# Side-chain preferences of an antibody Fv against a peroxiredoxin family protein

The target is a peroxiredoxin family protein.

Target sequence: MKETSRRRLSVVLFSGDYDRVHYSLAIASAAAAIDRPVSLFLTGNGLKLILDDFEGVPGWSLLGNSENGQSALKRDQEHHKNGICTIDATLKACVELNVKIYRCEMGIVIAGLNKKAFRDDLPLKSGGLSTFLSEAEKDGGQIIFI

Starting Fv, numbered sequentially along each chain: VH: QVQLQESGPGLVKPSETLSLTCTVSGFSVDYQSDHWVRQAPGKGLEWLGVIDIYGDTYYNTPFTSRLTISVDTSKNQFSLKLSSVTAADTAVYYCARTKSGTIAHWGQGTLVTVSS VL: EIVLTQSPDFQSVTPKEKVTITCRASQSVSTSLHWYQQKPDQSPKLLIKHASRLASGIPSRFSGSGSGTDFTLTINSLEAEDAATYYCQQSKSNRPTFGQGTKLEIK

A model of the two together, with the target as the first chain:
Amino acid sequence: MKETSRRRLSVVLFSGDYDRVHYSLAIASAAAAIDRPVSLFLTGNGLKLILDDFEGVPGWSLLGNSENGQSALKRDQEHHKNGICTIDATLKACVELNVKIYRCEMGIVIAGLNKKAFRDDLPLKSGGLSTFLSEAEKDGGQIIFI
Amino acid sequence: QVQLQESGPGLVKPSETLSLTCTVSGFSVDYQSDHWVRQAPGKGLEWLGVIDIYGDTYYNTPFTSRLTISVDTSKNQFSLKLSSVTAADTAVYYCARTKSGTIAHWGQGTLVTVSS
Amino acid sequence: EIVLTQSPDFQSVTPKEKVTITCRASQSVSTSLHWYQQKPDQSPKLLIKHASRLASGIPSRFSGSGSGTDFTLTINSLEAEDAATYYCQQSKSNRPTFGQGTKLEIK
């Protein structure tokens, strides 16, 4: 019988496409729900997940369209109607399950985003790729790139 | 710039329905979380309900049977209907909008008096 | 339902003094607790969001602290314009609630 620490699941979220962002949150929250330590590293257009809302519209509405052609907002509303967890609900679950969420400084520049445009209600961690990779390799952890 | 403005009758008779409208100016969007909050004279703030970006409504428990919140996206308005009012429903009524979990944008409020 | 209980209900204060107002939640709200200021005949104004973050345009003499069930609003060096009623509000649930309010008056 092997006795190992629970392996960390480390998710790099680079894609800004709604479907990929939505399912990244599903994977992260599911792993956290079975007591795995989870890191979610937001970079590139994946950073649109945590944009602040503008004039009552969620910031993540700027995510790219779903593969079926719907806007991010319309697709998320359709998921809600079908009993599928929404972006906001799943992101809240990740926070409550202690998923470590990183905002990549280089990713902000890559995406052409303003550092002041991000929501301030999340426990975001600072760190670059080296910090993320160092943490991800501990105890034989897994990395997923999306 | 987003502004919220309450409108409706200032006087409502007991047992009738209180009906208010909040008109939103600035960006016209179908996707907003909007609240009604009231304050009886000399009393604290009482949250009444919200309509969220999915069109779902959540009401404060004592009001579940009497309160309806609805939206008219063509007019950029959302509305409050409170049935079977009594003098206890006399209050200043505010409409307000959520930003990132806070109720950050408030209308000016409108006094509604319930009296014969 | 998450009940928020503020203390004190009323406080008469002298300018330039430090004022502390507390809010206790009936169950954990994590950091989803916010503070509002309301002056007579005005709409409420957001002061502190997410327990400790100053809202835009709010003077630095205001600060907030706490997590879970116990929260504090502090006014360092009170000014006359701070005479108002202060409310805490939780957003942990989809049914927000307000505290009963704390009225500050100038002596």

All structures and binding outcomes described here are computed, not measured.

## 1. VH S100->T

With VH S100->T, in CDR-H3, predicted affinity rises above that of the starting Fv. Serine forms a hydrogen bond with target D52. Threonine keeps it, bonds through its backbone to target D53, and rests against target R119 and D121. VH Y54 also gains a hydrogen bond to target T86. The added methyl group probably fills space between the target loops without sacrificing the hydroxyl. This design becomes the parent sequence, the basis for further edits and comparisons.

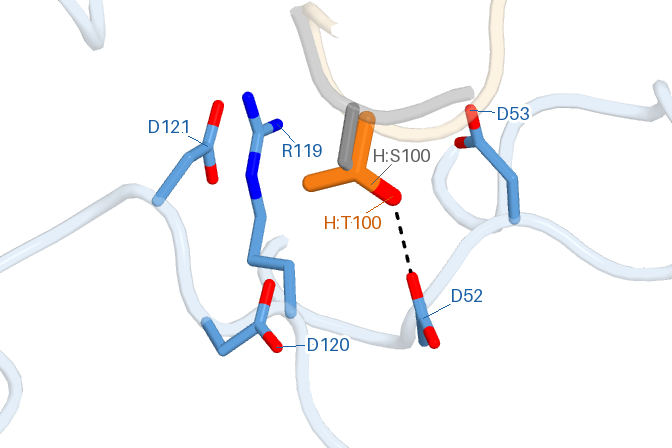
VH S100->T beside target D52, D53, R119 and D121, with the old side chain in gray, the new one in orange and target residues in blue. Each close-up shows one of several predicted models, with close polar atoms joined by dashes; the text follows the consensus of the predictions, so the two can differ.

## 2. VH D56->G

If VH D56->G is introduced into CDR-H2, the target is predicted to find the Fv a far looser partner. The aspartate is hydrogen-bonded to target H80, on a helix, whereas the glycine design cannot be placed reliably on the target. Glycine removes the carboxylate and makes the backbone more flexible, and either change could be responsible. VH D56 is retained.

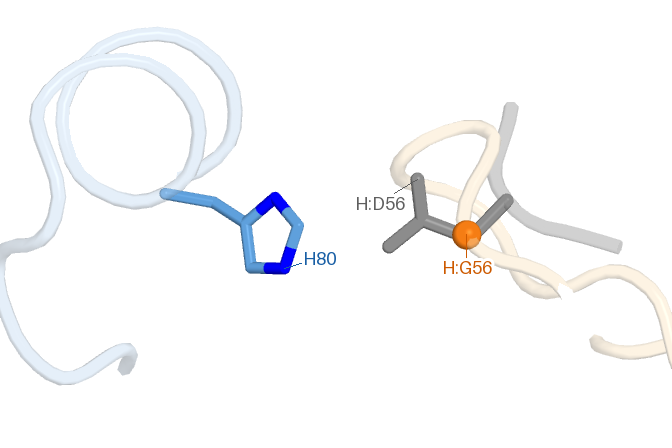
VH D56->G shown with target H80.

## 3. VH Y31->T

After VH Y31->T, in CDR-H1, affinity for the target is expected to increase. Tyrosine lies against target V57 and L73. Threonine still touches L73 and adds a hydrogen bond to the backbone of target G56. Nearby, VH Q32 meets target V57, while VH R97 and T100 gain bonds to the backbones of target G56 and D53, respectively. The salt bridge from VH K99 to target D52 is lost, as is the bond from VL R53 to the target D120 backbone. The smaller residue may let the VH loops settle closer to the target's main chain. The edit joins the parent sequence.

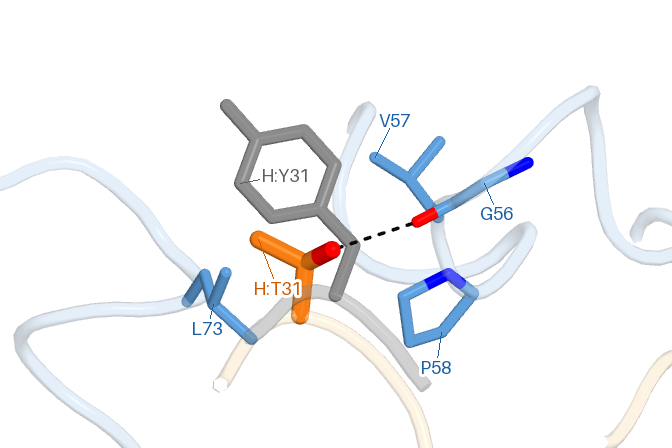
VH Y31->T shown with target G56, V57, P58 and L73.

## 4. VH T100->K

For the design carrying VH T100->K, modelled association is strongly disfavored relative to the parent sequence. Lysine forms a salt bridge with target D52, but gives up threonine's side-chain hydrogen bonds to target D53 and its contacts with target R119 and D121. VH F27, D30 and T31 lose contacts too. A complementary charge apparently cannot replace the fit of a short polar side chain, and threonine stays.

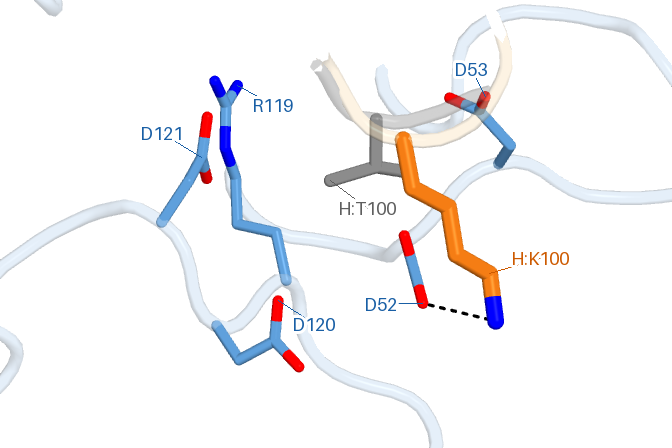
VH T100->K shown with target D52, D53, R119 and D121.

## 5. VH Y54->K

For VH Y54->K, in CDR-H2, predicted binding is much lower. Tyrosine hydrogen-bonds to target D76 and T86 and also lies along target Q77 and H80. The lysine design yields no dependable model of the complex. Although a positive charge might seem suited to target D76, a flexible chain probably cannot cover this helical surface as a rigid ring does. The edit is set aside.

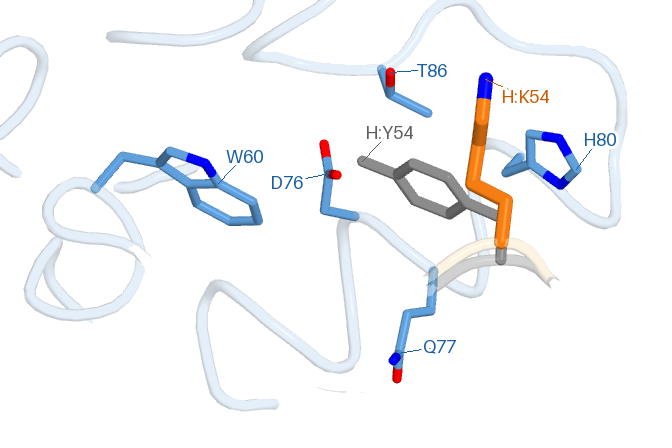
VH Y54->K laid onto the parent pose, with target W60, D76, Q77, H80 and T86.

## 6. VH T31->E

With VH T31->E, predicted affinity drops sharply. Glutamate touches target V57 and L73 but lacks threonine's hydrogen bond to the target G56 backbone, and VH F27 loses contact with that glycine. The likely cost is twofold: a hydroxyl that can donate a hydrogen bond disappears, and a charge is placed against hydrophobic side chains. The parent sequence keeps VH T31.

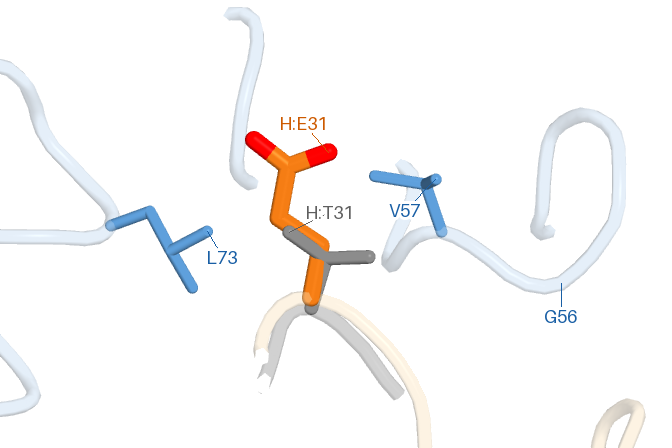
VH T31->E shown with target G56, V57 and L73.

## 7. VH I53->L

If VH I53->L is built into CDR-H2, the target is expected to find the Fv a tighter partner. Both isomers contact target W60 and bond through their backbone to target Q77. The differences lie elsewhere: VH K99 regains its salt bridge with target D52, VH Q32 parts from target V57 and P58, and VH Y54 loses its hydrogen bond to target T86. Leucine's branching may seat the loop more comfortably, although these contacts do not clearly explain the gain. The edit is carried forward.

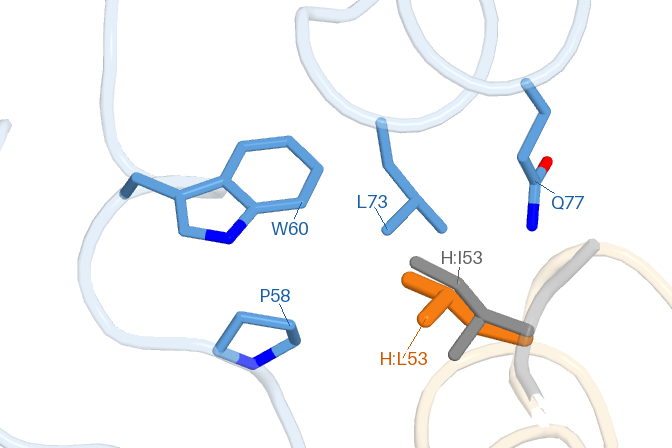
VH I53->L shown with target P58, W60, L73 and Q77.

## 8. VL H50->N

After VL H50->N, in CDR-L2, affinity is predicted to stay about the same. Histidine hydrogen-bonds to target D120 and sits against both D120 and D121. Asparagine has less contact with target D120 but preserves the bond and still touches D121, which suggests that the polar group matters more than the ring. The parent sequence keeps histidine.

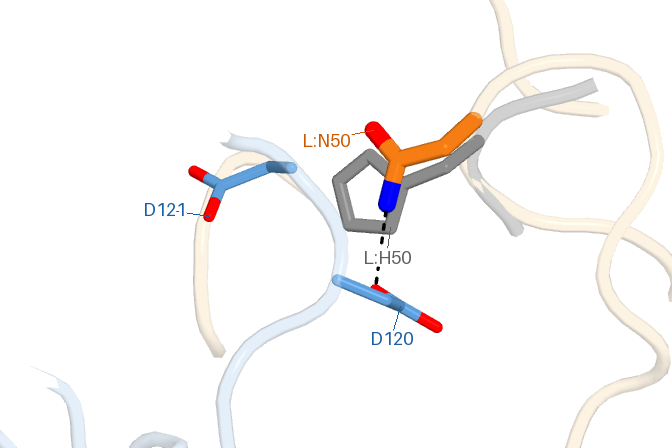
VL H50->N shown with target D120 and D121.

## 9. VH T100->R

For the design carrying VH T100->R, computed association is far less favorable than for the parent sequence. Arginine maintains contact with target D53, R119 and D121 and forms salt bridges with target D53 and D88. However, it loses the hydrogen bonds to target D52 and the D53 backbone, and brings its positive charge close to target R119. Those losses and the repulsion plausibly outweigh the new bridges. The edit is not adopted.

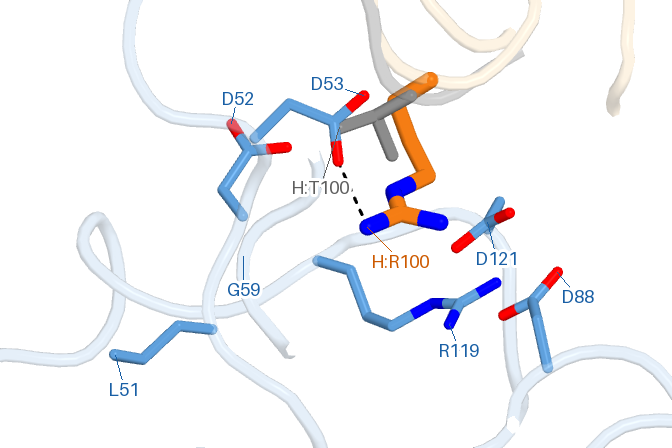
VH T100->R shown with target D52, D53, D88, R119 and D121.

## 10. VH F27->N

For VH F27->N, in CDR-H1, predicted binding is roughly steady. Phenylalanine covers target E55, G56 and V57. Asparagine instead hydrogen-bonds to the target E55 backbone, while VH V2 comes into contact with target G56. The new interactions seem to compensate for the missing ring. With no clear advantage to the edit, phenylalanine remains.

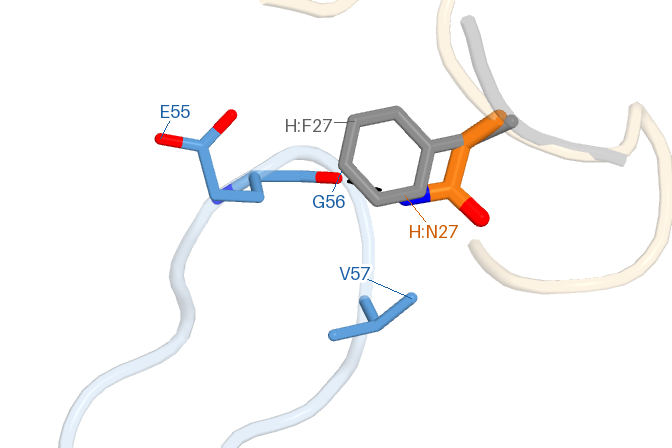
VH F27->N shown with target E55, G56 and V57.

## 11. VH R97->H

With VH R97->H, in CDR-H3, predicted affinity goes down. Like arginine, histidine bonds to the backbone of target G56, and it also rests against that residue, so the local contacts do not explain the decline. VH F27 loses touch with target E55 and V57, hinting that the shorter, stiffer side chain makes its bond only by shifting the surrounding interface. Arginine is kept.

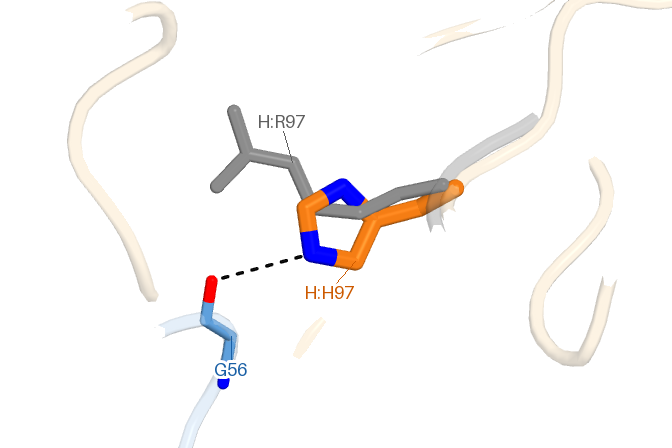
VH R97->H shown with target G56.

## 12. VH Q32->F

If VH Q32->F is placed in CDR-H1, the Fv is predicted to be a much weaker partner for the target. Glutamine hydrogen-bonds to target D53. Phenylalanine spreads over target D53, G56, V57 and P58 but cannot make that bond. VH F27 also loses contact with target V57, and VH T100 loses its bond to the target D53 backbone. Covering a carboxylate without offering it a polar partner is probably costly. The edit is dropped.

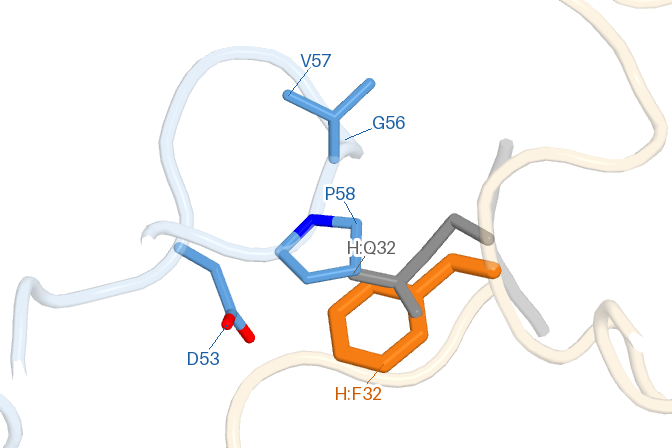
VH Q32->F shown with target D53, G56, V57 and P58.

## 13. VH D30->S

After VH D30->S, in CDR-H1, affinity is expected to remain essentially unchanged. Both residues bond to target Q77 through their own backbone, which is presumably why exchanging the side chain and removing its charge matter little. The parent sequence retains aspartate.

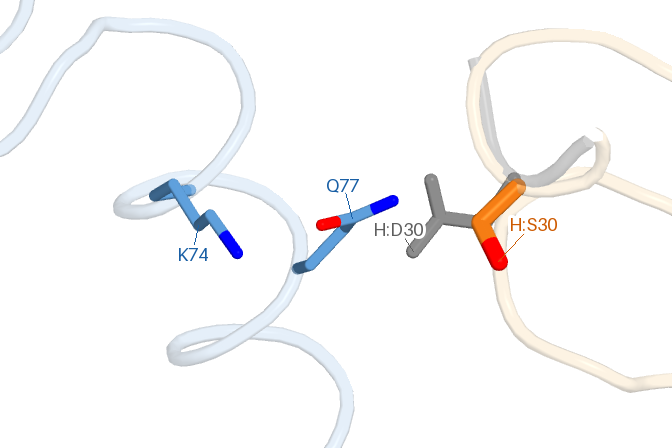
VH D30->S shown with target K74 and Q77.

## 14. VH Q32->M

For the design carrying VH Q32->M, modelled association is heavily disfavored compared with the parent sequence. Methionine touches target D53, V57 and P58 but forfeits glutamine's hydrogen bond to D53. VH F27 separates from target V57, VH T31 separates from target L73, and VH R97 loses its bond to the target G56 backbone. Since a flexible nonpolar chain fares poorly, as the ring does, the missing amide is a likelier cause than bulk alone. Glutamine stays.

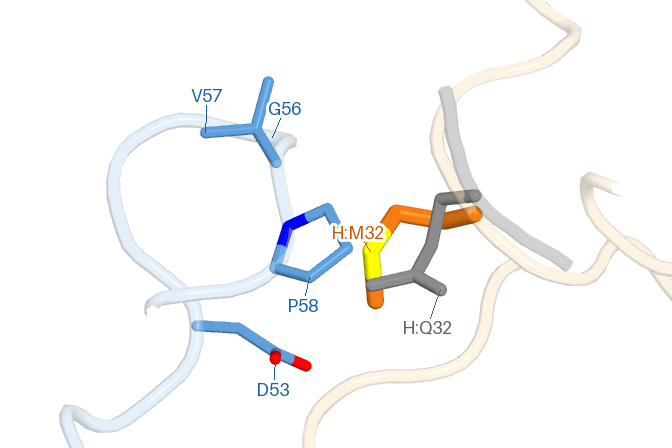
VH Q32->M shown with target D53, G56, V57 and P58.

## 15. VH Y54->N

For VH Y54->N, computed binding is far lower. In the parent sequence, tyrosine bonds to target D76 and fits against target D76, Q77, H80 and T86. No trustworthy arrangement of the complex emerges with asparagine. Together with the lysine design, this suggests that hydrogen-bonding ability is insufficient without tyrosine's reach and broad surface. VH Y54 is retained.

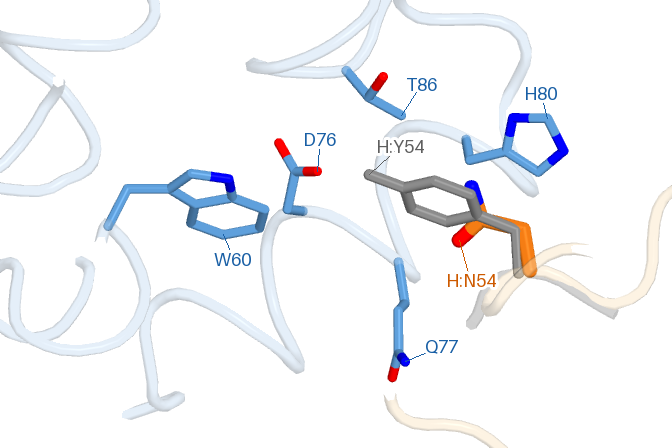
VH Y54->N laid onto the parent pose, with target W60, D76, Q77, H80 and T86.

## 16. VH R97->Y

With VH R97->Y, predicted affinity falls steeply. Tyrosine only grazes target G56, and arginine's hydrogen bond to that backbone disappears. VH F27 loses its contacts with target E55 and V57, and VH T100 its bond to the target D53 backbone. Both rings tried here appear to disturb their neighbors, and the lost bonds may explain why tyrosine costs more than histidine. The parent sequence is unchanged.

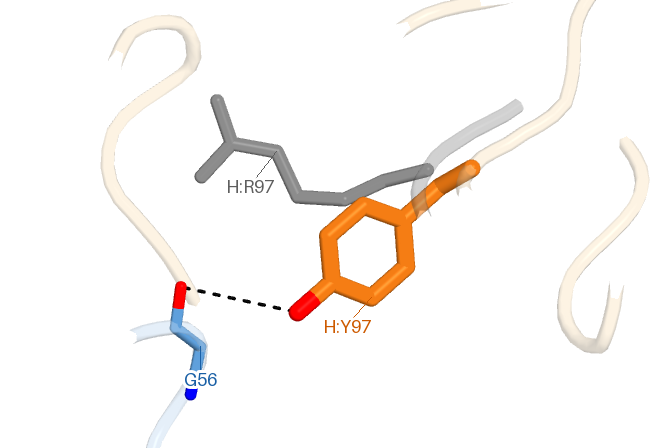
VH R97->Y shown with target G56.

## 17. VH T100->N

If VH T100->N is introduced, the target is expected to find the Fv a looser partner. Asparagine reproduces threonine's hydrogen bonds with target D52 and D53 but no longer touches target R119 or D121, and VH K99 loses its salt bridge with target D52. Preserving the hydrogen bonds may be why the penalty is milder than with lysine or arginine, while threonine's compact branch seems to supply the remaining fit. The edit is not kept.

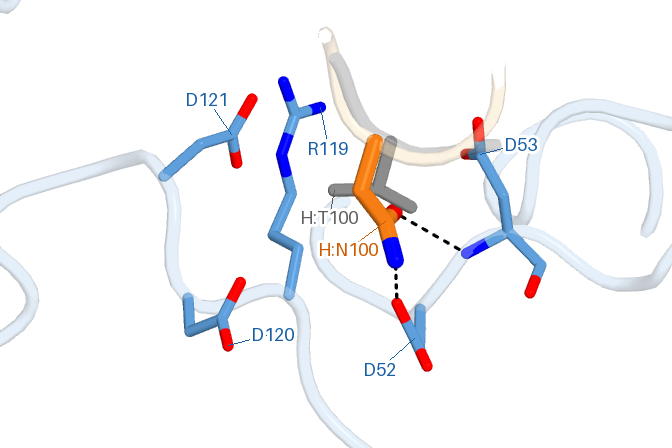
VH T100->N shown with target D52, D53, R119 and D121.

## The final design and the target's preferences

The best design overall is design 7, which carries VH Y31->T/I53->L/S100->T. It is predicted to bind far better than the starting Fv, and its interface is modelled with confidence.

Final sequence: VH: QVQLQESGPGLVKPSETLSLTCTVSGFSVDTQSDHWVRQAPGKGLEWLGVIDLYGDTYYNTPFTSRLTISVDTSKNQFSLKLSSVTAADTAVYYCARTKTGTIAHWGQGTLVTVSS VL: EIVLTQSPDFQSVTPKEKVTITCRASQSVSTSLHWYQQKPDQSPKLLIKHASRLASGIPSRFSGSGSGTDFTLTINSLEAEDAATYYCQQSKSNRPTFGQGTKLEIK

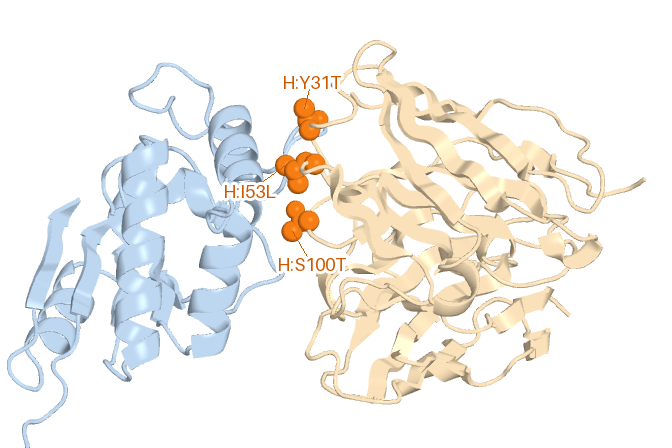
The final complex, with the target in pale blue, the Fv in pale orange and the side chains of VH Y31->T/I53->L/S100->T as orange spheres.

Along the acidic target loop from D52 to P58, the predictions favor well-placed hydrogen bonds. Threonine at VH 31 and arginine at VH 97 engage the target G56 backbone, and glutamine at VH 32 pairs with target D53. VH 100 is best served by threonine, which is small and neutral, bonds to target D52 and D53, and also touches target R119 and D121.

On the helical surface, the predictions favor leucine at VH 53 against target W60, tyrosine at VH 54 across target D76, Q77 and H80, and aspartate at VH 56 facing target H80. In the final model, VH K99 and VL K49 form salt bridges with target D52, and VL R53 with target D120, although no design tests these positions. VH 27, VH 30 and VL 50 each tolerate the one small polar replacement tried.

The predictions disfavor long positive side chains at VH 100, glutamate at VH 31, nonpolar residues at VH 32, rings at VH 97, glycine at VH 56 and loss of the aromatic ring at VH 54. On this target they favor preserving hydrogen bonds and a close fit over trading them for new salt bridges or wider nonpolar contact.